# Design review of a minibinder against a DUF600 family protein

This site on the DUF600 family protein from Thalassolituus maritimus posed a mixed chemical problem. It offered backbone groups for hydrogen bonding and aromatic rings for packing, but set them among acidic side chains and lysines, which are costly to remove from water without a suitable partner.

Target sequence: MVNMSLTVDQIYEKIADNIVSSIDQKWEAAFIDFLYFGDAAEYKGTYIPEDGSEKTEFKVGYKNYKLLKELNLLTSTTQEPWNHARYVLSHNGEFSVTFEWDQDLTDEIEANS

Starting 75-residue minibinder: ETLKEYLEEYFRRYDEDGDVVFEFSEEDDDIVIYFSRYDDDDEEEEEIEYAFDDYGYFSRNALRAIRRFLRRLLR

The two are predicted to dock like this:
């Protein structure tokens, strides 16, 4: 069988599997915030522990970067562009993804350094 | 010569107190930076990751990401 590319649904499922594998305690919700610059990215992972502890960070990892980059290629268009994705995974396996356009990332004033 | 080598040499001079830790990883043809900052009690305050395609060639997008990284580091 030749596997040429992933679908959007496959990407979502793989990110979920990776998050589950990356967190060593019980949690209620996990989050990845992904900022994409075209050939570079900034990203952060956090989760809410089930035991009532404070929101905790986890290592997102290169595997998730590659998946989110592919997601950008498949879903970000000229009509509906995005440079910020928030992936949310609930402990029951349900997920949601929100795409946003963060104008500050594209602001010319940001480049005045 | 590469972005990784440049950043490693640059930041070697700033990591004297151990409050900021960063690690570089080469993955395929990409560079990943893991950044962590700790408070006075050695508790982790912040953790964030950056990825740069193609060995981190100095593209405009890579420079934009580097600038954000440096702002966090020098804050």
């Amino acid at each position: 069988m030749v596997n040429m590319s992933l679908t959007v649904d496959q990407i979502y499922e793989k990110i979920a599997d990776n998050i589950v594998s990356s967190i060593d305690q019980k949690w209620e919700a996990a989050f990845i915030d992904f900022l994409y610059f075209g050939d570079a990215a900034e990203y952060k992972g956090t989760y809410i522990p089930e035991d009532g502890s404070e929101k905790t960070e986890f290592k997102v990892g290169y595997k998730n970067y590659k998946l989110l980059k592919e997601l950008n290629l498949l879903t970000s268009t000229t009509q509906e562009p995005w440079n910020h994705a928030r992936y949310v995974l609930s402990h029951n396996g349900e997920f949601s993804v929100t795409f946003e356009w963060d104008q500050d990332l594209t602001d010319e004033i940001e480049a005045n350094s | 010569e590469t972005l990784k080598e440049y950043l490693e040499e640059y930041f070697r001079r700033y990591d004297e107190d151990g409050d900021v830790v960063f690690e570089f990883s080469e993955e395929d043809d990409d560079i990943v930076i893991y950044f962590s900052r700790y408070d006075d009690d050695d508790e982790e305050e912040e953790e964030i990751e950056y990825a740069f395609d193609d060995y981190g060639y100095f593209s405009r997008n890579a420079l934009r990401a580097i600038r954000r990284f440096l702002r966090r580091l020098l804050r």

All structures and outcomes described here were computed, and none was measured in an experiment. A script chose the edits and applied each set to the reference, meaning the best design so far. Residues belong to the binder unless identified as the target's.

In the starting model, the binder's third strand and the following loop paired with the target's backbone: Glu49 with target Tyr43, Ala51 with target Ala41, and Asp53 with target Asp39. The first two strands gathered around target Tyr62, while the second helix lay against target Phe37.

## The pairing strand and its surroundings

Trial 1 changed glutamate 46 to tyrosine and glutamate 49 to lysine, and was far inferior to the reference by the score. Both positions lay on the third strand. Glu46 had only grazed target Glu57, whereas Glu49 had rested against target Tyr43, Lys59 and Val60 and hydrogen-bonded to the backbone of target Val60 and Gly61. The variant could not be placed reliably on the target. A carboxylate can accept hydrogen bonds from backbone amides and lysine's amine cannot, making the charge reversal the likelier cause.

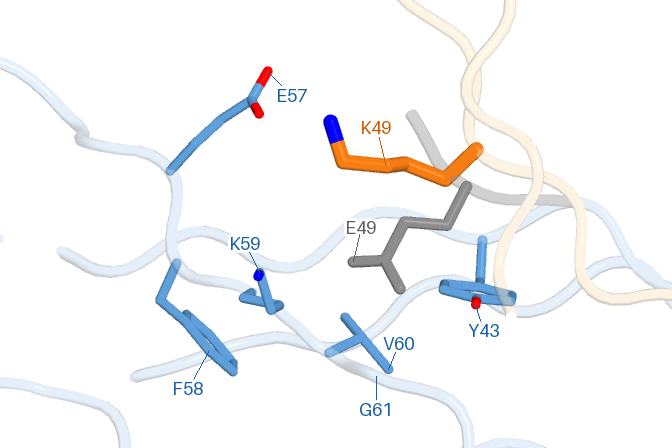
Glutamate 49 to lysine, with the old side chain in gray, the new one in orange, and target residues including Tyr43, Val60 and Gly61 in blue. In every panel, a dashed line is a polar contact in that particular model; the text goes by what most predictions agree on, which may be fewer bonds.

Trial 2 combined valine 32 to leucine, glutamate 49 to glutamine, alanine 51 to tryptophan and phenylalanine 52 to tryptophan. By the score it was far inferior. Val32 had touched target Tyr62, Phe52 had met target Ala40, and Ala51 had tucked its methyl group against target Tyr43 and Tyr65. No dependable arrangement emerged. An indole at position 51 may have crowded the paired strands, although Glu49 lost its charge at the same time.

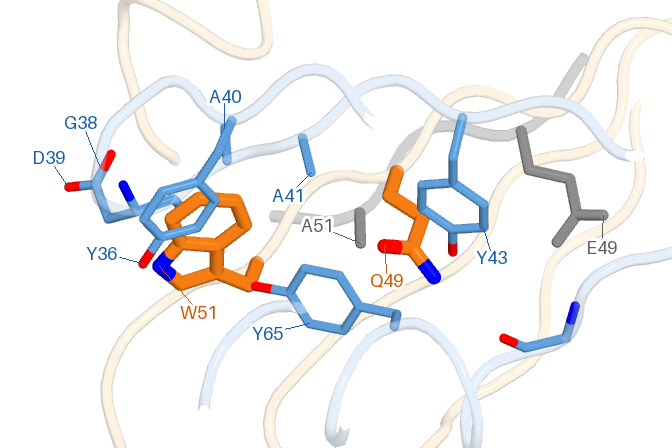
Glutamate 49 to glutamine and alanine 51 to tryptophan, laid onto the earlier pose beside target Ala41, Tyr43, Gly61 and Tyr65.

In trial 3, tyrosine 34 to tryptophan, tyrosine 50 to phenylalanine, alanine 51 to methionine and arginine 67 to valine gave a design far inferior by the score. Tyr34 had leaned on target Lys59, and Arg67 on target Ser113. The third-strand edits removed the hydroxyl of Tyr50, a hydrogen-bond partner of target Glu42, and again enlarged position 51. Either could have mattered, but the modelled complex was too uncertain to tell.

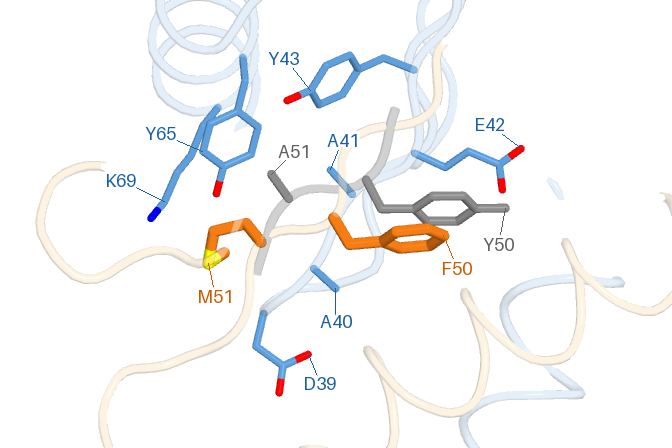
Alanine 51 to methionine and tyrosine 50 to phenylalanine, near target Glu42, Tyr43 and Tyr65.

Trial 4, glutamate 46 to glutamine with glutamate 47 to alanine, was inferior by the score. Gln46 remained at the fringe of target Glu57. Ala47 kept the backbone hydrogen bond to that residue and removed a close approach of like charges, but no longer packed against it. Arg68 also lost its packing on target Phe37 and Leu105. The lost packing may have outweighed any relief from repulsion.

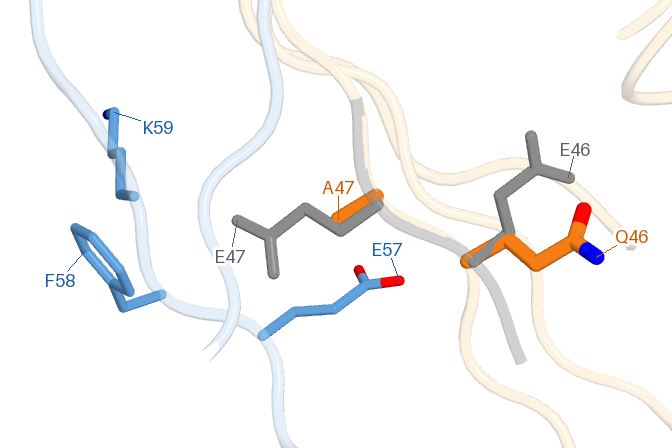
Glutamate 47 to alanine and glutamate 46 to glutamine, beside target Glu57, Phe58 and Lys59.

Trial 5 introduced glutamate 49 to aspartate, tyrosine 50 to aspartate, asparagine 61 to serine and arginine 64 to leucine, and proved far inferior by the score. Asn61 had hydrogen-bonded to the backbone of target Phe37, a residue Arg64 only brushed. The edits also shortened the side chain at 49 and put an acid where Tyr50 had met target Glu42. Repulsion there was plausible, but no trustworthy pose was available to show it.

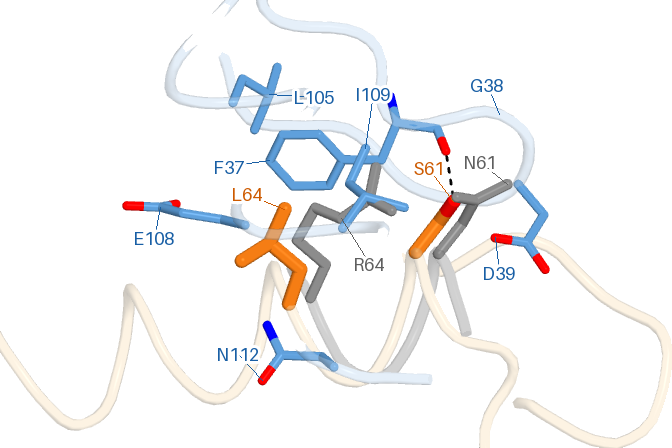
Asparagine 61 to serine and arginine 64 to leucine, with target Phe37, Asp39, Ile109 and Asn112.

Trial 6 paired alanine 51 to glycine with arginine 67 to lysine, and the result was far inferior by the score. The binder's placement became uncertain. Lysine preserved the charge of Arg67, which had touched only target Ser113, so suspicion fell on glycine. It removed the methyl group that had met target Tyr43 and Tyr65, and its flexibility tends to destabilize strands.

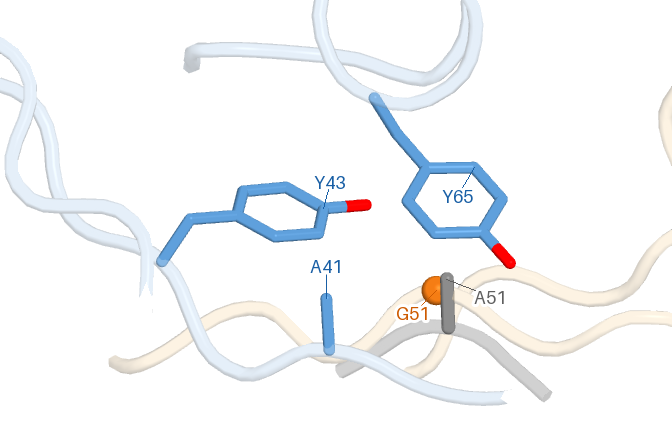
Alanine 51 to glycine, among target Ala41, Tyr43 and Tyr65.

## The second helix and the neighbouring sheet

Trial 7 changed tyrosine 34 to isoleucine and arginine 64 to asparagine, and was inferior by the score. On the second strand, Ile34 still contacted target Lys59, while on the helix Asn64 gained packing and a hydrogen bond with target Asn112. Elsewhere, Asp28 lost its hydrogen bond to target Tyr62 and Glu47 its packing on target Glu57. The helix's gains apparently did not repay these losses.

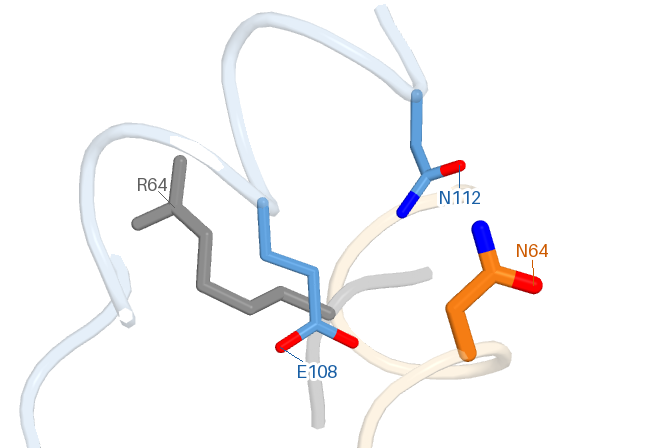
Arginine 64 to asparagine near target Glu108 and Asn112, with the old binder laid onto the new pose.

Trial 8 brought together glutamate 47 to isoleucine, asparagine 61 to glutamate, alanine 65 to leucine and arginine 68 to lysine. The score rated it inferior. Ile47 packed against target Glu57 and Phe58, but the edited helix positions all gave up target Phe37, although Phe69 now reached it. Lys68 hydrogen-bonded to the backbone of target Glu108 and Ala111 in place of arginine's salt bridge with target Glu42. This rearrangement along the helix seemed the likelier liability.

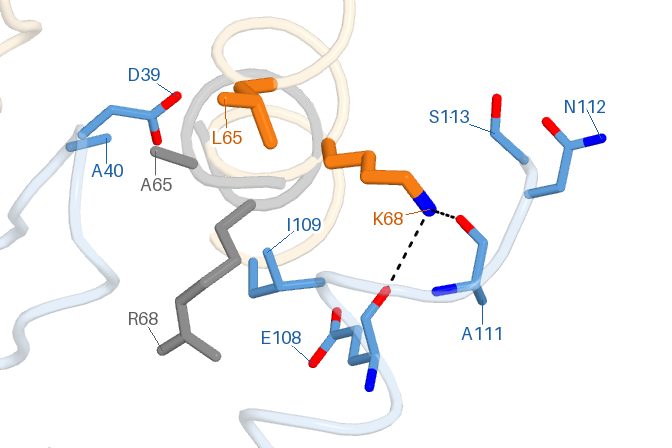
Arginine 68 to lysine and alanine 65 to leucine, with target Glu108, Ile109 and Ala111.

Trial 9, glutamate 49 to arginine with arginine 64 to isoleucine, came out far inferior by the score. No reliable complex was predicted. Since Arg64 had been marginal to the interface, the result suggested, as trial 1 had, that a cation suited the backbone of target Val60 and Gly61 poorly.

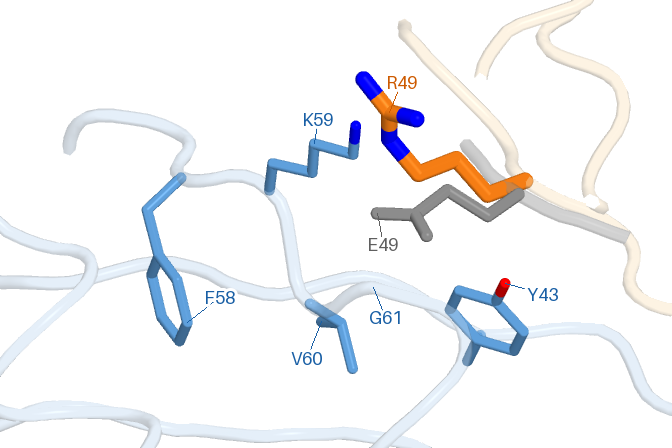
Glutamate 49 to arginine, beside target Tyr43, Lys59, Val60 and Gly61.

Trial 10 comprised glutamate 27 to isoleucine, glutamate 47 to isoleucine, glutamate 49 to glutamine and arginine 71 to lysine, and was inferior by the score. Ile27 and Ile47 retained their backbone hydrogen bonds and packing with target Tyr62 and Glu57 respectively, and position 71 stayed off the interface. Gln49 preserved the strand pairing and the bond to target Gly61 but lost the bond to target Val60, suggesting that an amide only partly replaced the carboxylate. Asp28 also lost its hydrogen bond to target Tyr62.

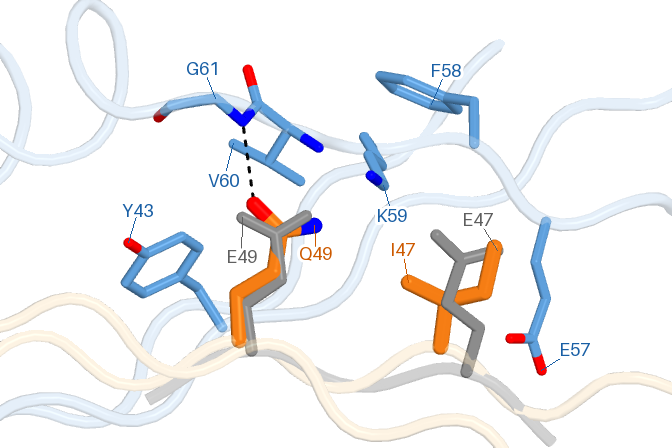
Glutamate 49 to glutamine and glutamate 47 to isoleucine, with target Tyr43, Glu57, Val60 and Gly61.

Trial 11 changed tyrosine 34 to tryptophan, alanine 51 to tyrosine, phenylalanine 52 to asparagine and arginine 71 to tyrosine. It was far inferior by the score, and its position on the target was unresolved. A ring may not have fitted where Ala51 had met target Tyr43 and Tyr65, and asparagine offered less nonpolar surface to target Ala40. Neither effect was isolated.

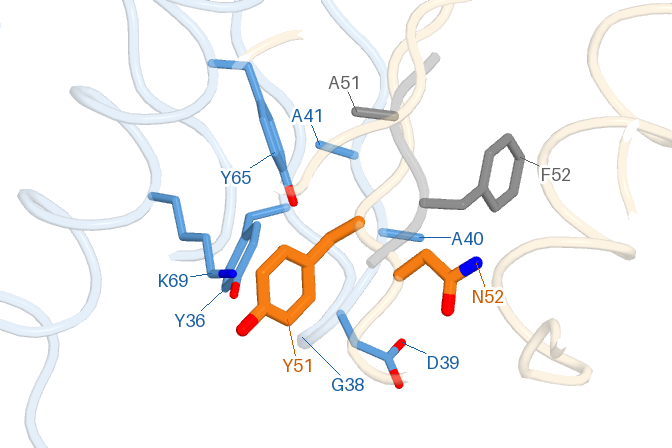
Alanine 51 to tyrosine and phenylalanine 52 to asparagine, laid onto the earlier pose near target Ala40, Ala41 and Tyr65.

Trial 12 combined glutamate 45 to isoleucine, glutamate 47 to isoleucine, isoleucine 48 to valine and tyrosine 57 to lysine. Superior by the score, it became the reference, with all four edits carried forward. Ile47 kept its hydrogen bond and packing with target Glu57 and added target Phe58, while neither it nor Glu44 now held a like charge close to target Glu57. Val48 still met target Glu42, Ile45 remained peripheral, and the loop residue Lys57 made no lasting contact. Replacing acids with strand-favoring branched residues plausibly suited this acidic patch, but Ile47 had also appeared in inferior designs and could not take sole credit.

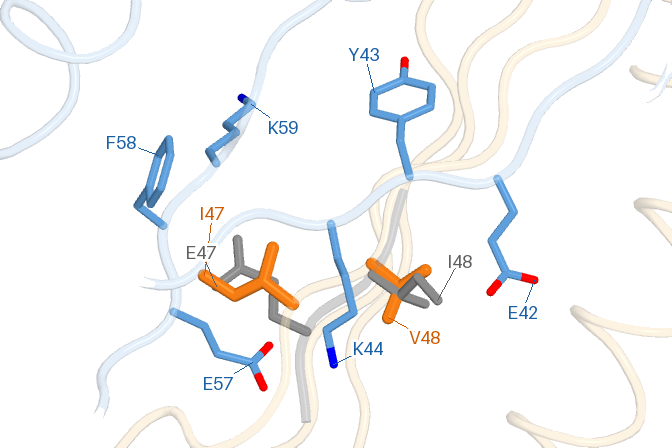
Glutamate 47 to isoleucine and isoleucine 48 to valine, beside target Glu42, Glu57 and Phe58.

In trial 13, valine 32 to tyrosine, tyrosine 34 to phenylalanine, alanine 65 to tyrosine and arginine 72 to aspartate left the design far inferior to the new reference by the score. Phe34 stayed on target Lys59, Tyr32 added target Lys59 and Gly61, and the binder's Tyr65 reached beyond target Phe37 to target Leu105, Glu108 and Ile109. However, Asp72 forfeited the salt bridge to target Glu42, Ala51 left target Tyr43, and Ser59 and Asn61 lost hydrogen bonds to target Asp39 and Phe37 respectively. The added bulk may have displaced more useful interactions.

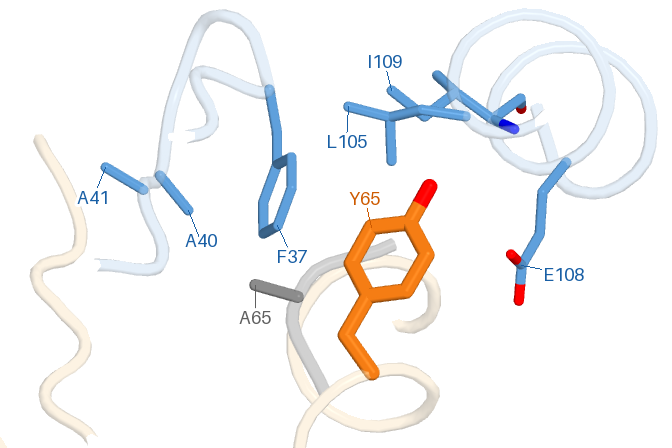
Alanine 65 to tyrosine, among target Phe37, Leu105, Glu108 and Ile109.

## The third strand and the loop beyond it

Trial 14 made the edits tyrosine 50 to leucine, aspartate 53 to glutamate, arginine 68 to lysine and arginine 71 to tryptophan, and was inferior by the score. Leu50 still contacted target Glu42, and Trp71 found no partner. Glu53 kept the backbone pairing and the salt bridge to target Lys69 but lost the hydrogen bond to target Tyr65, perhaps because of its extra length. Lys68 exchanged target Phe37 and Glu42 for target Ile109 and Asn112, and Asn61 also let go of target Phe37.

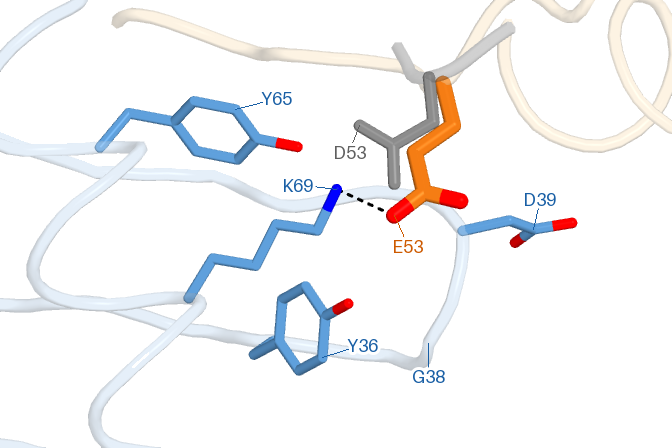
Aspartate 53 to glutamate, with target Asp39, Tyr65 and Lys69.

Trial 15, phenylalanine 52 to aspartate with aspartate 53 to asparagine, was far inferior by the score. The binder shifted, and neither new residue held a stable contact. Phe52's packing on target Ala40 was gone, as were Asp53's links to target Asp39, Tyr65 and Lys69. Moving the negative charge back by one residue probably deprived both positions of suitable chemistry.

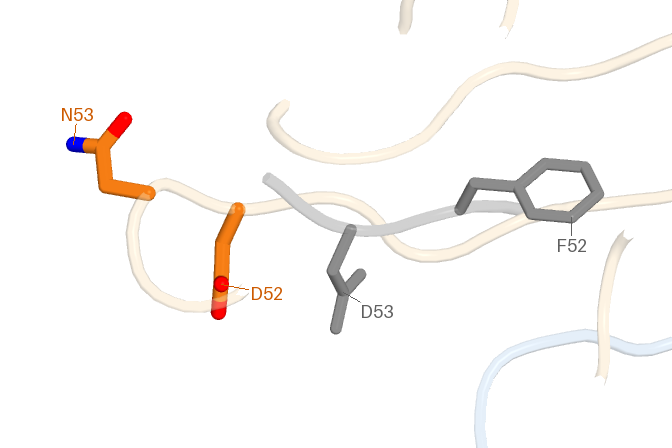
Aspartate 53 to asparagine and phenylalanine 52 to aspartate, with the old binder laid onto the new pose and no target residue drawn.

Trial 16 changed glutamate 49 to leucine, tyrosine 50 to phenylalanine, arginine 64 to histidine and arginine 71 to histidine. By the score, this design was far inferior. Leu49 lost the pairing with target Tyr43 and the bonds to target Val60 and Gly61, and merely skimmed target Asp39. Phe50 moved from target Glu42 to target Asp39, Ala40, Tyr65 and Lys69, suggesting that the strand had slipped. His71 stayed clear of the target, and a new hydrogen bond from His64 to target Asn112 apparently could not compensate.

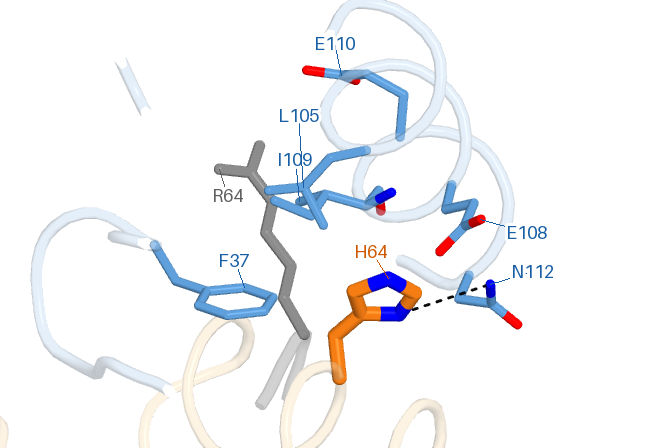
Arginine 64 to histidine, near target Phe37, Glu108, Ile109 and Asn112.

Trial 17 paired glutamate 49 to aspartate with alanine 65 to leucine and proved inferior by the score. Asp49 remained paired with target Tyr43 but no longer reached target Lys59, Val60 or Gly61, suggesting that length mattered as well as charge. Leu65 traded target Phe37 for target Ala40, Ala41 and Ile109, and Asp53 lost its hydrogen bond to target Tyr65, so either edit could have contributed.

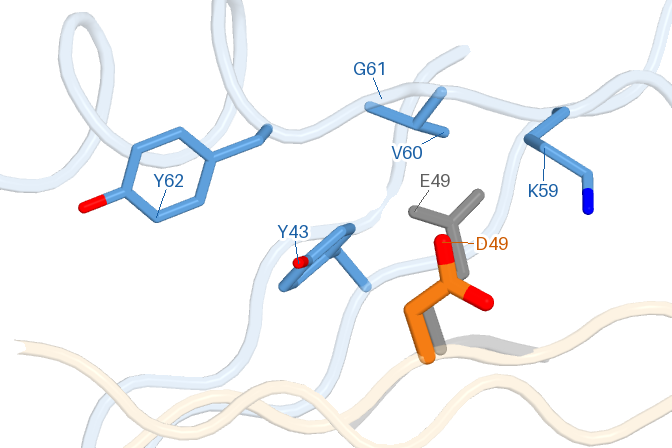
Glutamate 49 to aspartate, beside target Tyr43, Lys59, Val60 and Gly61.

## The rim of the interface and beyond

Trial 18 changed tyrosine 10 to leucine and arginine 71 to lysine. It was superior by the score, and both edits passed into the reference. Neither position, on the first and second helix respectively, touched the target consistently before or after, and Asn61 lost a hydrogen bond to target Asp39. The contacts did not explain the gain.

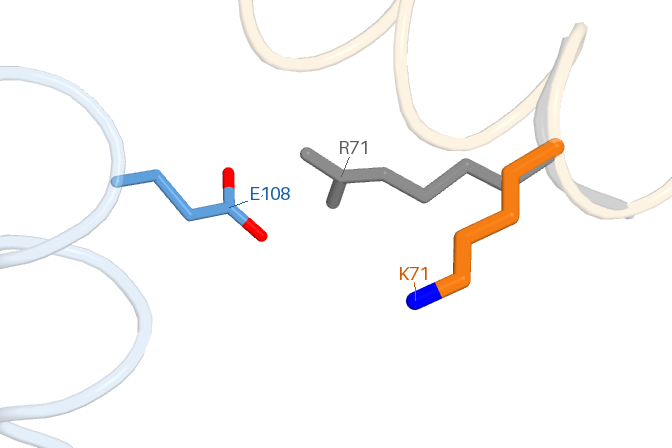
Arginine 71 to lysine, shown with target Glu108.

Trial 19, aspartate 28 to glutamate with serine 36 to tyrosine, was about level with the reference by the score and was not carried forward. In its loop, Glu28 reproduced the hydrogen bond and packing with target Tyr62 and the salt bridge with target Lys66. On the second strand, Tyr36 only grazed target Lys59. The loop seemed to accommodate either acid.

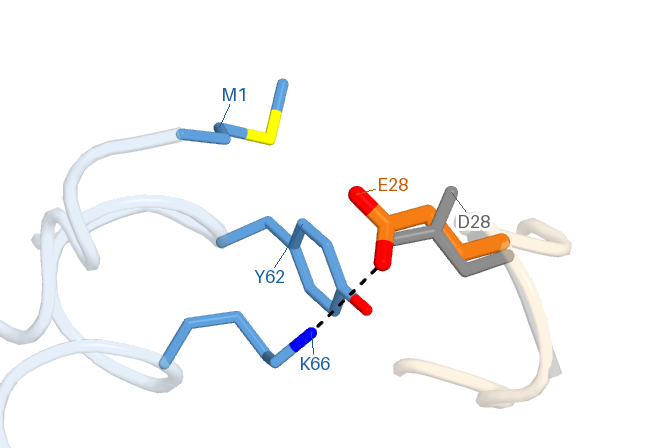
Aspartate 28 to glutamate, with target Tyr62 and Lys66.

## The interface as a whole

The best design was that of trial 18, which was far superior to the start by the score. It carried tyrosine 10 to leucine, glutamate 45 to isoleucine, glutamate 47 to isoleucine, isoleucine 48 to valine, tyrosine 57 to lysine and arginine 71 to lysine, and its interface was predicted with confidence.

Final sequence: ETLKEYLEELFRRYDEDGDVVFEFSEEDDDIVIYFSRYDDDDEEIEIVEYAFDDYGKFSRNALRAIRRFLKRLLR

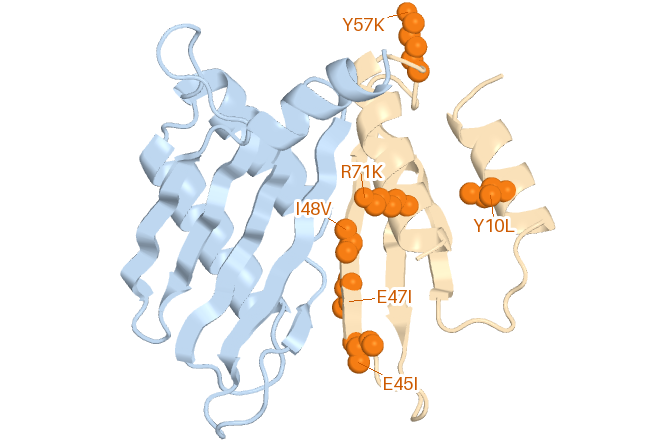
The whole final complex, with the target in pale blue, the binder in pale orange and side chains that differ from the start as orange spheres.

Because every trial combined edits, the preferences at single positions remained inferences. The predictions favored a paired strand anchored by glutamate at 49, with the length and charge to engage the backbone of target Val60 and Gly61; alanine at 51, against target Tyr43 and Tyr65; and aspartate at 53, linking target Tyr65 and Lys69. Every design that altered one of these was inferior. Nearby, they favored branched nonpolar residues at 45, 47 and 48, and aromatic rings at 50 and 52.

On the flanks, the predictions favored acids at 28 and 30 around target Tyr62, asparagine at 61 and a small residue at 65 against target Phe37, and arginines at 68 and 72 toward target Glu42. They disfavored a shorter, neutral or positive side chain at 49, glycine or bulk at 51, and larger helix residues that gained packing while established hydrogen bonds or salt bridges were lost.